The target was an RNHCP domain-containing protein from bacteria, and the sequence used may represent a single domain of it. Its binding site combined strands, an adjoining loop and one face of a helix.

Target sequence: MAAFIRRNEPFTCAHCGLRVEPAERTCRNHCPRCLYSMHVDVEPGDRANPCGGLMEPVRVEYHSKKGYQIVHRCTRCGQETRNIALLDVAVQPDDRERLYELMRHPR

Starting minibinder, 86 residues: QKKKKSYEIVLASDKKANDLAFVLMDNGKVKDIIEAKFKDDKTKKLEVKAIVDGNDVKLKVKRKKNGEIEVKQYVNGEFVKKVIFN

A model of the two together, with the target as the first chain:
Amino acid sequence: MAAFIRRNEPFTCAHCGLRVEPAERTCRNHCPRCLYSMHVDVEPGDRANPCGGLMEPVRVEYHSKKGYQIVHRCTRCGQETRNIALLDVAVQPDDRERLYELMRHPR
Amino acid sequence: QKKKKSYEIVLASDKKANDLAFVLMDNGKVKDIIEAKFKDDKTKKLEVKAIVDGNDVKLKVKRKKNGEIEVKQYVNGEFVKKVIFN
Repeated sequence: MAAFIRRNEPFTCAHCGLRVEPAERTCRNHCPRCLYSMHVDVEPGDRANPCGGLMEPVRVEYHSKKGYQIVHRCTRCGQETRNIALLDVAVQPDDRERLYELMRHPR
Repeated sequence: QKKKKSYEIVLASDKKANDLAFVLMDNGKVKDIIEAKFKDDKTKKLEVKAIVDGNDVKLKVKRKKNGEIEVKQYVNGEFVKKVIFN
């Protein structure tokens, strides 16, 4: 059984500069304003990946149980990951307009 | 001539297109979001309905063998557009 170490600390978005606060019940792995992320996880929230590349939001998936997930692609290594969109949180909900624009123009 | 009302449709889904979210837009603004689910992998067609800006909107959705999702939009009973998603 693999042990997962979660880190849910505030960070500054490397793409747009927003100071991002942690979400209450889940690790926040992407910027709520521009939707960019960093390639720092092997497992969600563990920050164990040494790549460190900027991760571009490239499309949105929808799942009836999980809701909307933002697919990120690392600009350094090309790996894709999925991060749950945080639309119904009290602090810094993901920008809905930006999310819908991503749906209109997947990459 | 009178222009027919229609909505731009944006789709998000899972990889198999079993779970679908249709975002209906007018002039770049979201007017409604219709979430739908195919019953199983064998089902190729479904129909969803909503009231949007007082209009009866119906979407006839078909999953094609090549993986495309075809959506035919009807507004107040009248066909107004077809969109193909890949």

The binder's first strand and the loop after it formed backbone hydrogen bonds with target Tyr62, while side chains from its first three strands reached target Ser64, Tyr68 and the helical residues Tyr100, Met103 and Arg104. All structures and binding outcomes described here came from computation, and none was measured. Each mutant was made from the current lead, the best binder up to that point, and compared with it.

The D19S/A21K mutant was predicted to perform far worse than the starting design. On the binder's second strand, Asp19 had hydrogen-bonded to target Ser64, and Ala21 had rested against target Tyr62 and Tyr68. The mutant had no reliable placement. Lysine may have been too long to fit beside the two rings, although the loss of aspartate could also have contributed.

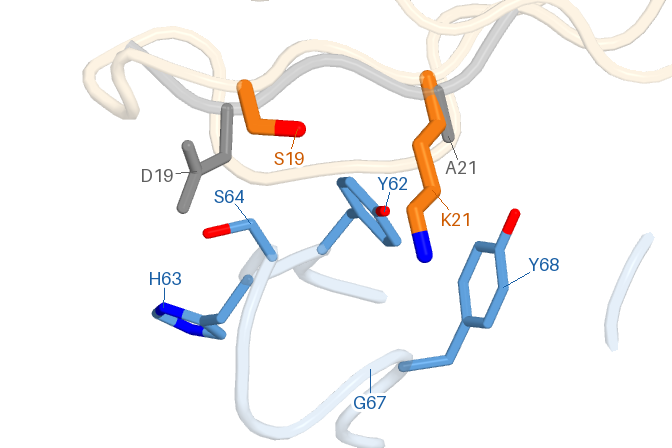
D19S/A21K overlaid on the earlier pose near target Tyr62, Ser64 and Tyr68, with old side chains gray, new ones orange and target residues blue. The close-ups each come from a single predicted structure, whose polar contacts are dashed; a bond that most other predictions lack is treated as absent in the text.

The predicted effect of S13Y/K15S on binding was strongly negative. Binder Ser13 had paired its backbone with target Tyr62, and the loop residue Lys15 had lain near the like charge of target Arg82. Removing that charge should have eased repulsion, yet no dependable pose emerged, possibly because the bulky tyrosine disturbed the pairing.

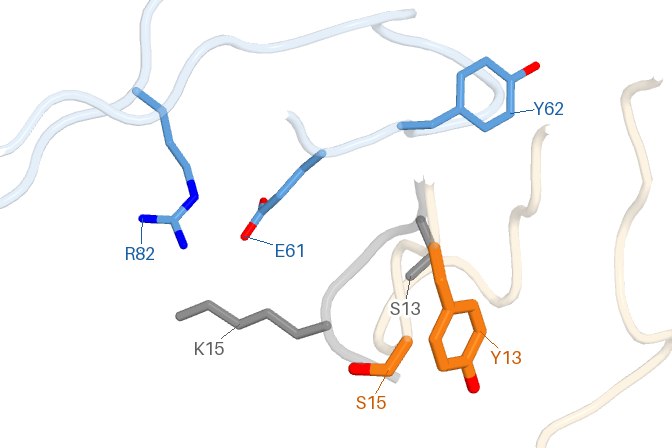
S13Y/K15S overlaid on the earlier pose near target Glu61, Tyr62 and Arg82.

With D19E/E35A, predicted affinity was sharply lowered. Binder Asp19 had bonded to both the side chain and backbone of target Ser64, and Glu35, on the third strand, to target Tyr62 and Tyr68. Lengthening one acid and removing the other plausibly disrupted both sets of bonds, and the complex could not be modelled with confidence.

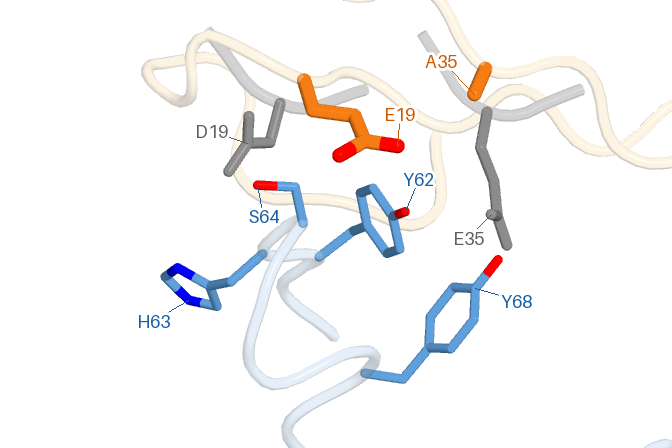
D19E/E35A overlaid on the earlier pose near target Tyr62, Ser64 and Tyr68.

In the case of K2L/K64Y, predicted binding improved. Neither binder position, one in the N-terminal loop and one on the fifth strand, touched the target consistently before or after, so the contacts did not explain the gain. This mutant became the current lead.

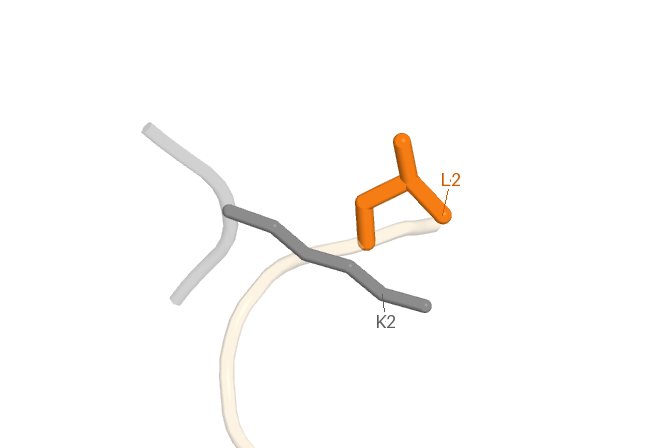
K2L, with the old binder overlaid on the new pose and no target residue close enough to draw.

Against the target, the V30M/E68K mutant was predicted to outperform the current lead. On the binder's third strand, Met30 lay against target Tyr100, as valine had, while position 68 on the sixth strand remained without lasting contact. Binder Met25 lost its contact with target Arg104. Flexible methionine may have fitted the ring better, but the two mutations were not separated, and both were carried forward.

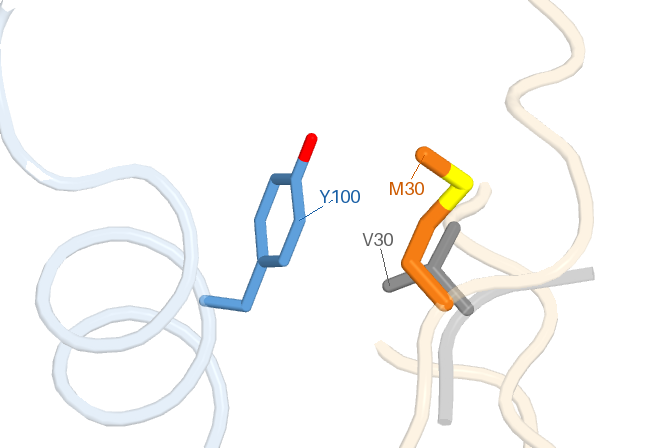
V30M beside target Tyr100.

The computed effect of S13P/M30I was severely negative. The binder adopted another pose, in which Pro13 met target Tyr68 and Leu87, and Ile30 left target Tyr100 for Val60, Glu61, Tyr62, Tyr68 and Met103. Proline lacks an amide hydrogen and suits strands poorly, which may explain why the backbone bond from position 13 to target Tyr62 disappeared.

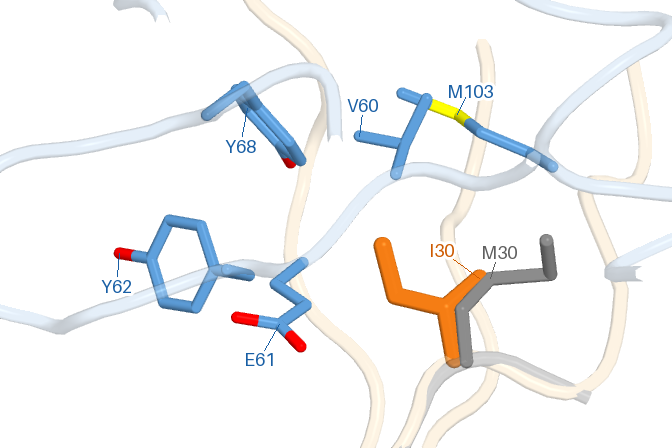
M30I near target Val60, Tyr62, Tyr68 and Met103, with the old binder overlaid on the new pose.

With V10L, predicted affinity was raised. Valine on the binder's first strand had touched target Met103 and Arg104; leucine kept both and also reached Tyr100. Binder Ala12 gained contacts with target Glu61 and Tyr68, and binder Val23 with target Met103. The extra carbon apparently filled space against the helix and let the sheet settle more closely. This mutant became the current lead.

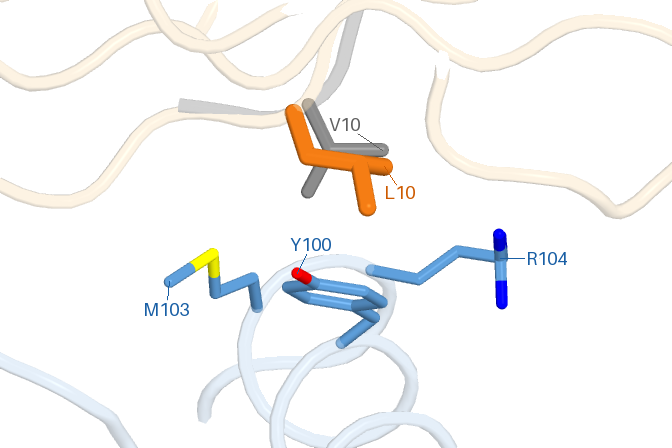
V10L beside target Tyr100, Met103 and Arg104.

For E8Q/L10W, modelled binding suffered greatly. Binder Glu8 had formed a salt bridge with target Arg104, next to the contacts made by Leu10. In the shifted pose, Gln8 lay against target Glu9 and Phe11 and bonded to the backbone of Pro10, while binder Trp10 met target Val40. The lost charge, the oversized ring or both may have dislodged the binder from the helix.

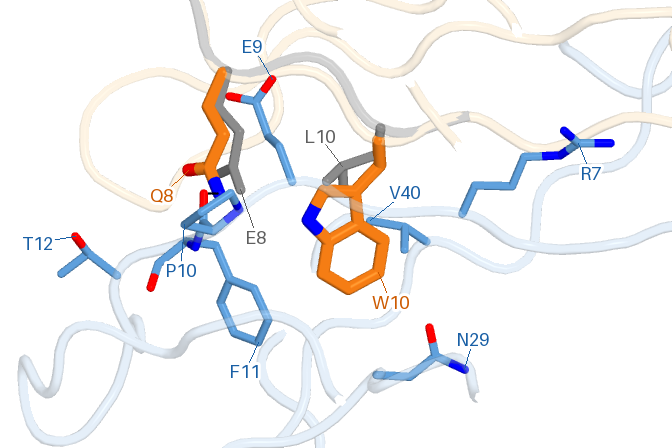
L10W/E8Q near target Glu9, Pro10, Phe11 and Val40, with the old binder overlaid on the new pose.

The E8F/L11I mutant was expected to perform far worse than the current lead, and its placement was uncertain. Binder Leu11 had only grazed target Met103, whereas Glu8 had paired with target Arg104. Phenylalanine cannot form a salt bridge, making it the likelier cause, though this was not tested alone.

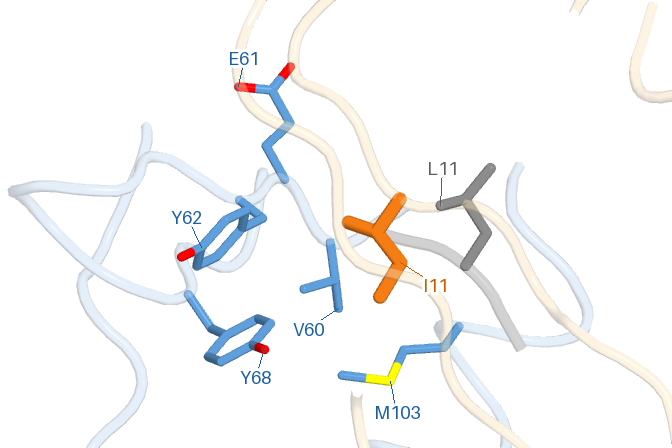
L11I near target Val60, Tyr62, Tyr68 and Met103.

The effect of E8R/E35N on predicted binding was markedly negative, with no trustworthy pose. Arginine put a positive charge where binder Glu8 had faced target Arg104. Asparagine, shorter and neutral, may also have failed to reach target Tyr62 and Tyr68, the hydrogen-bond partners of binder Glu35.

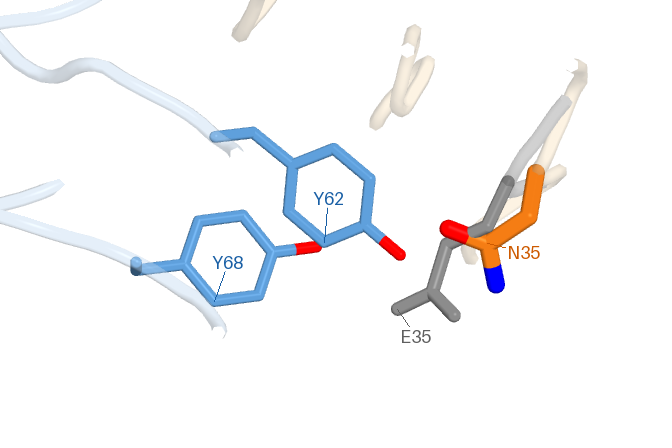
E35N overlaid on the earlier pose near target Tyr62 and Tyr68.

With A12S/A21D, expected affinity fell steeply, and no convincing complex formed. Binder Ala12 had nestled among target Val60, Glu61, Tyr68 and Met103, and Ala21 against target Tyr62 and Tyr68. Burying a hydroxyl and a carboxylate in these largely nonpolar surroundings probably cost more in lost hydration than the interface could repay.

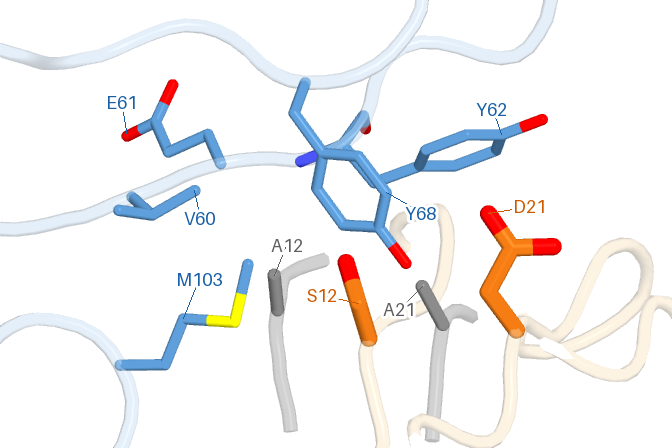
A12S/A21D near target Val60, Tyr62, Tyr68 and Met103.

As for E8M/D14Q, predicted binding suffered heavily, leaving the pose unresolved. Methionine removed the charge that had paired binder Glu8 with target Arg104. In the loop, binder Asp14 had bonded to target Tyr62 through its backbone, which glutamine could in principle also do, so the lost salt bridge was the more obvious suspect.

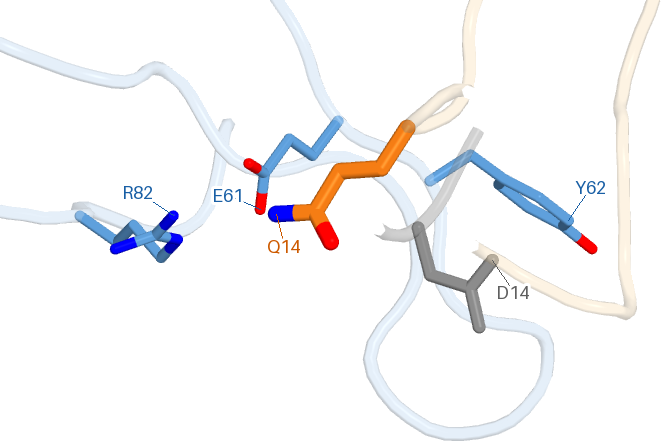
D14Q overlaid on the earlier pose near target Glu61, Tyr62 and Arg82.

The D14N/K37E mutant was predicted to perform on par with the current lead. Binder Asn14 kept the backbone bond to target Tyr62 and touched His63, suggesting that position 14 did not need a charge. On the binder's third strand, Glu37 hydrogen-bonded to target Ser64, which lysine had only brushed. These additions brought no clear advantage and were not retained.

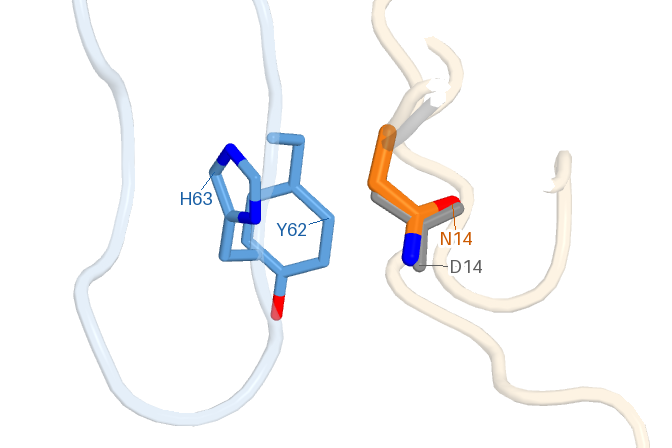
D14N beside target Tyr62 and His63.

The modelled effect of A21G/M25A was strongly negative, and the binder lacked a credible pose. Both mutations trimmed its second strand, removing the methyl group that had met target Tyr62 and Tyr68 and most of the side chain that by then lay against target Tyr100. The loss of nonpolar surface, perhaps with a strand loosened by glycine, offered a reasonable explanation.

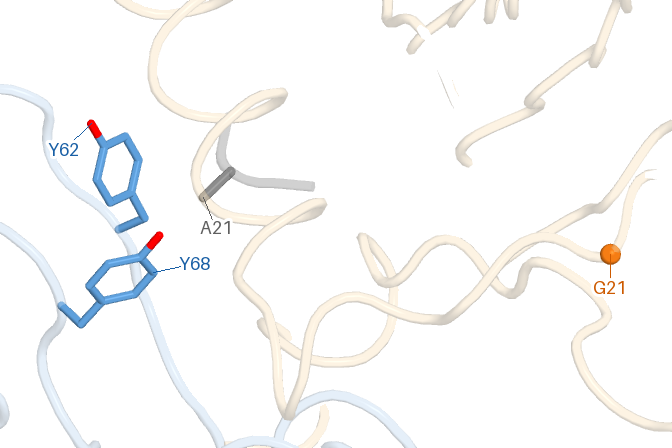
A21G overlaid on the earlier pose near target Tyr62 and Tyr68.

With S13F, computed affinity was greatly lowered. The pose shifted, and binder Phe13 only skimmed target Val60, Glu61 and Tyr62. Binder positions 13 and 14 both lost their backbone bonds to target Tyr62, and binder Ala12 lost target Met103. This single mutation suggested that a large ring here interfered with strand pairing, consistent with the earlier tyrosine mutant.

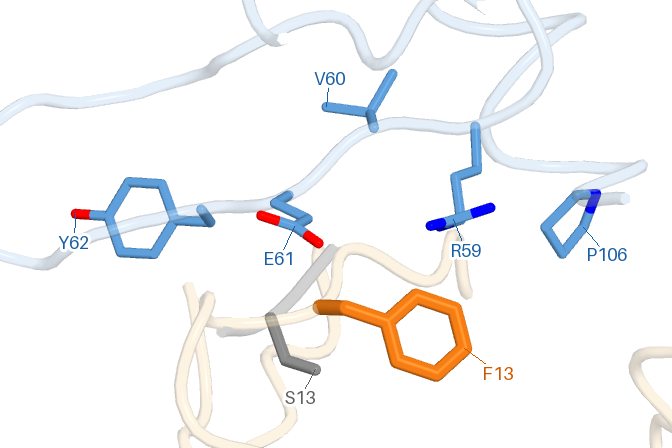
S13F near target Val60, Glu61 and Tyr62.

In the case of D19S/E35A, predicted binding suffered, though not drastically. Binder Ser19 still touched target Tyr62 and His63, and binder Ala35 still touched Tyr62, but the hydrogen bonds from these positions to target Ser64, Tyr62 and Tyr68 were gone. The acids therefore appeared to strengthen the interface without being essential for docking. The steeper declines when each mutation was paired with A21K or D19E may have reflected those partners, although the lead had since changed.

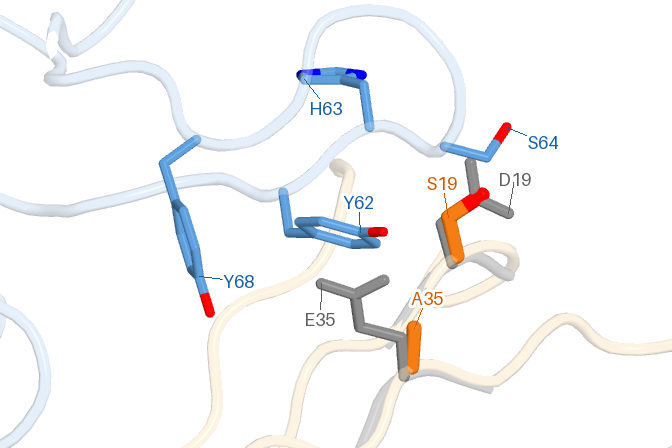
D19S/E35A near target Tyr62, His63, Ser64 and Tyr68.

Against the target, the E8K/A21P mutant was predicted to fare far worse than the current lead, with no well-defined pose. Lysine reversed the binder charge facing target Arg104. Proline probably distorted the second strand where binder Ala21 had met target Tyr62 and Tyr68, and either mutation might have sufficed.

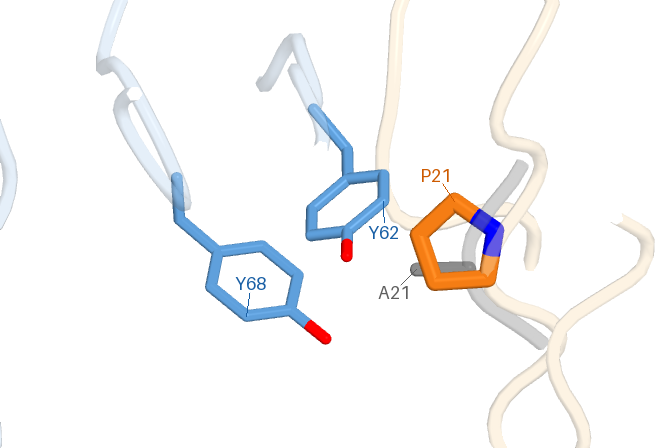
A21P overlaid on the earlier pose near target Tyr62 and Tyr68.

The predicted effect of A12R was severely negative. Binder Ala12 had fitted among target Val60, Glu61, Tyr68 and Met103, and arginine alone was enough to prevent reliable docking. A long, charged side chain presumably could be neither accommodated nor hydrated in that space.

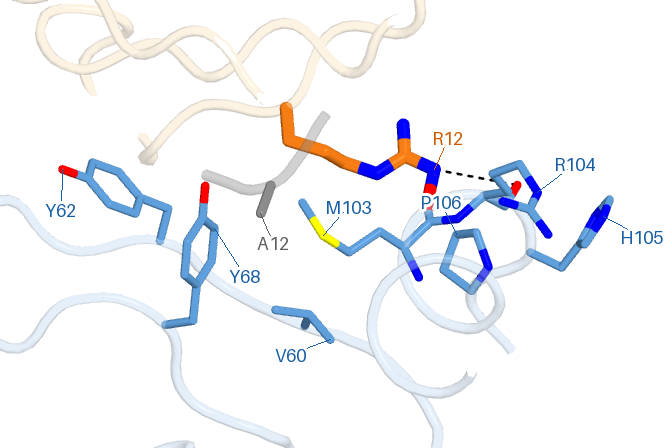
A12R near target Val60, Tyr62, Tyr68 and Met103.

The best design overall carried K2L/V10L/V30M/K64Y/E68K. It had a confidently modelled interface and was predicted to bind far better than the starting design.

Final sequence: QLKKKSYEILLASDKKANDLAFVLMDNGKMKDIIEAKFKDDKTKKLEVKAIVDGNDVKLKVKRYKNGKIEVKQYVNGEFVKKVIFN

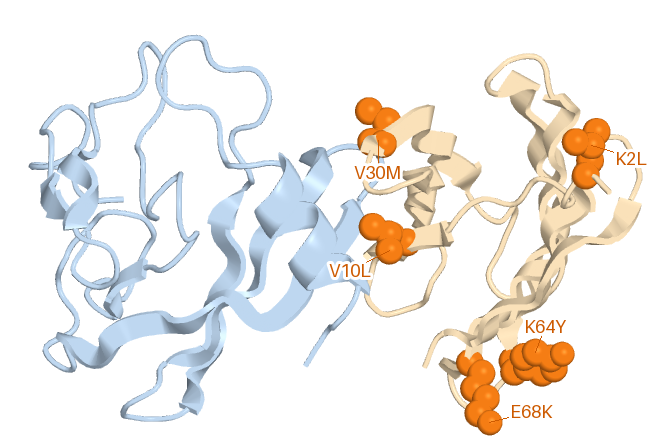
The final complex, with the target pale blue, the binder pale orange and side chains that differ from the start shown as orange spheres.

Taken together, the predictions favored a binder that paired its backbone with target Tyr62 through positions 13 and 14, with a small residue such as serine at 13 and either aspartate or asparagine at 14. They favored alanine at binder positions 12 and 21, beside target Tyr68. Against target Tyr100 and Met103 they favored medium-sized nonpolar side chains, most clearly binder Leu10, supported by Val23, Met25 and Met30. The preferred polar contacts came from three binder acids: Glu8 with target Arg104, Asp19 with target Ser64, and Glu35 with target Tyr62 and Tyr68.

On the binder, the predictions argued against rings at position 13, bulk or charge at 12 and 21, proline or glycine in the contacting strands, tryptophan at 10 and loss of the acids. Only the preferences at positions 10, 12 and 13 had support from single mutations. The rest, including the consistently poor results on replacing Glu8, were inferred from mutations made in pairs or from contacts alone.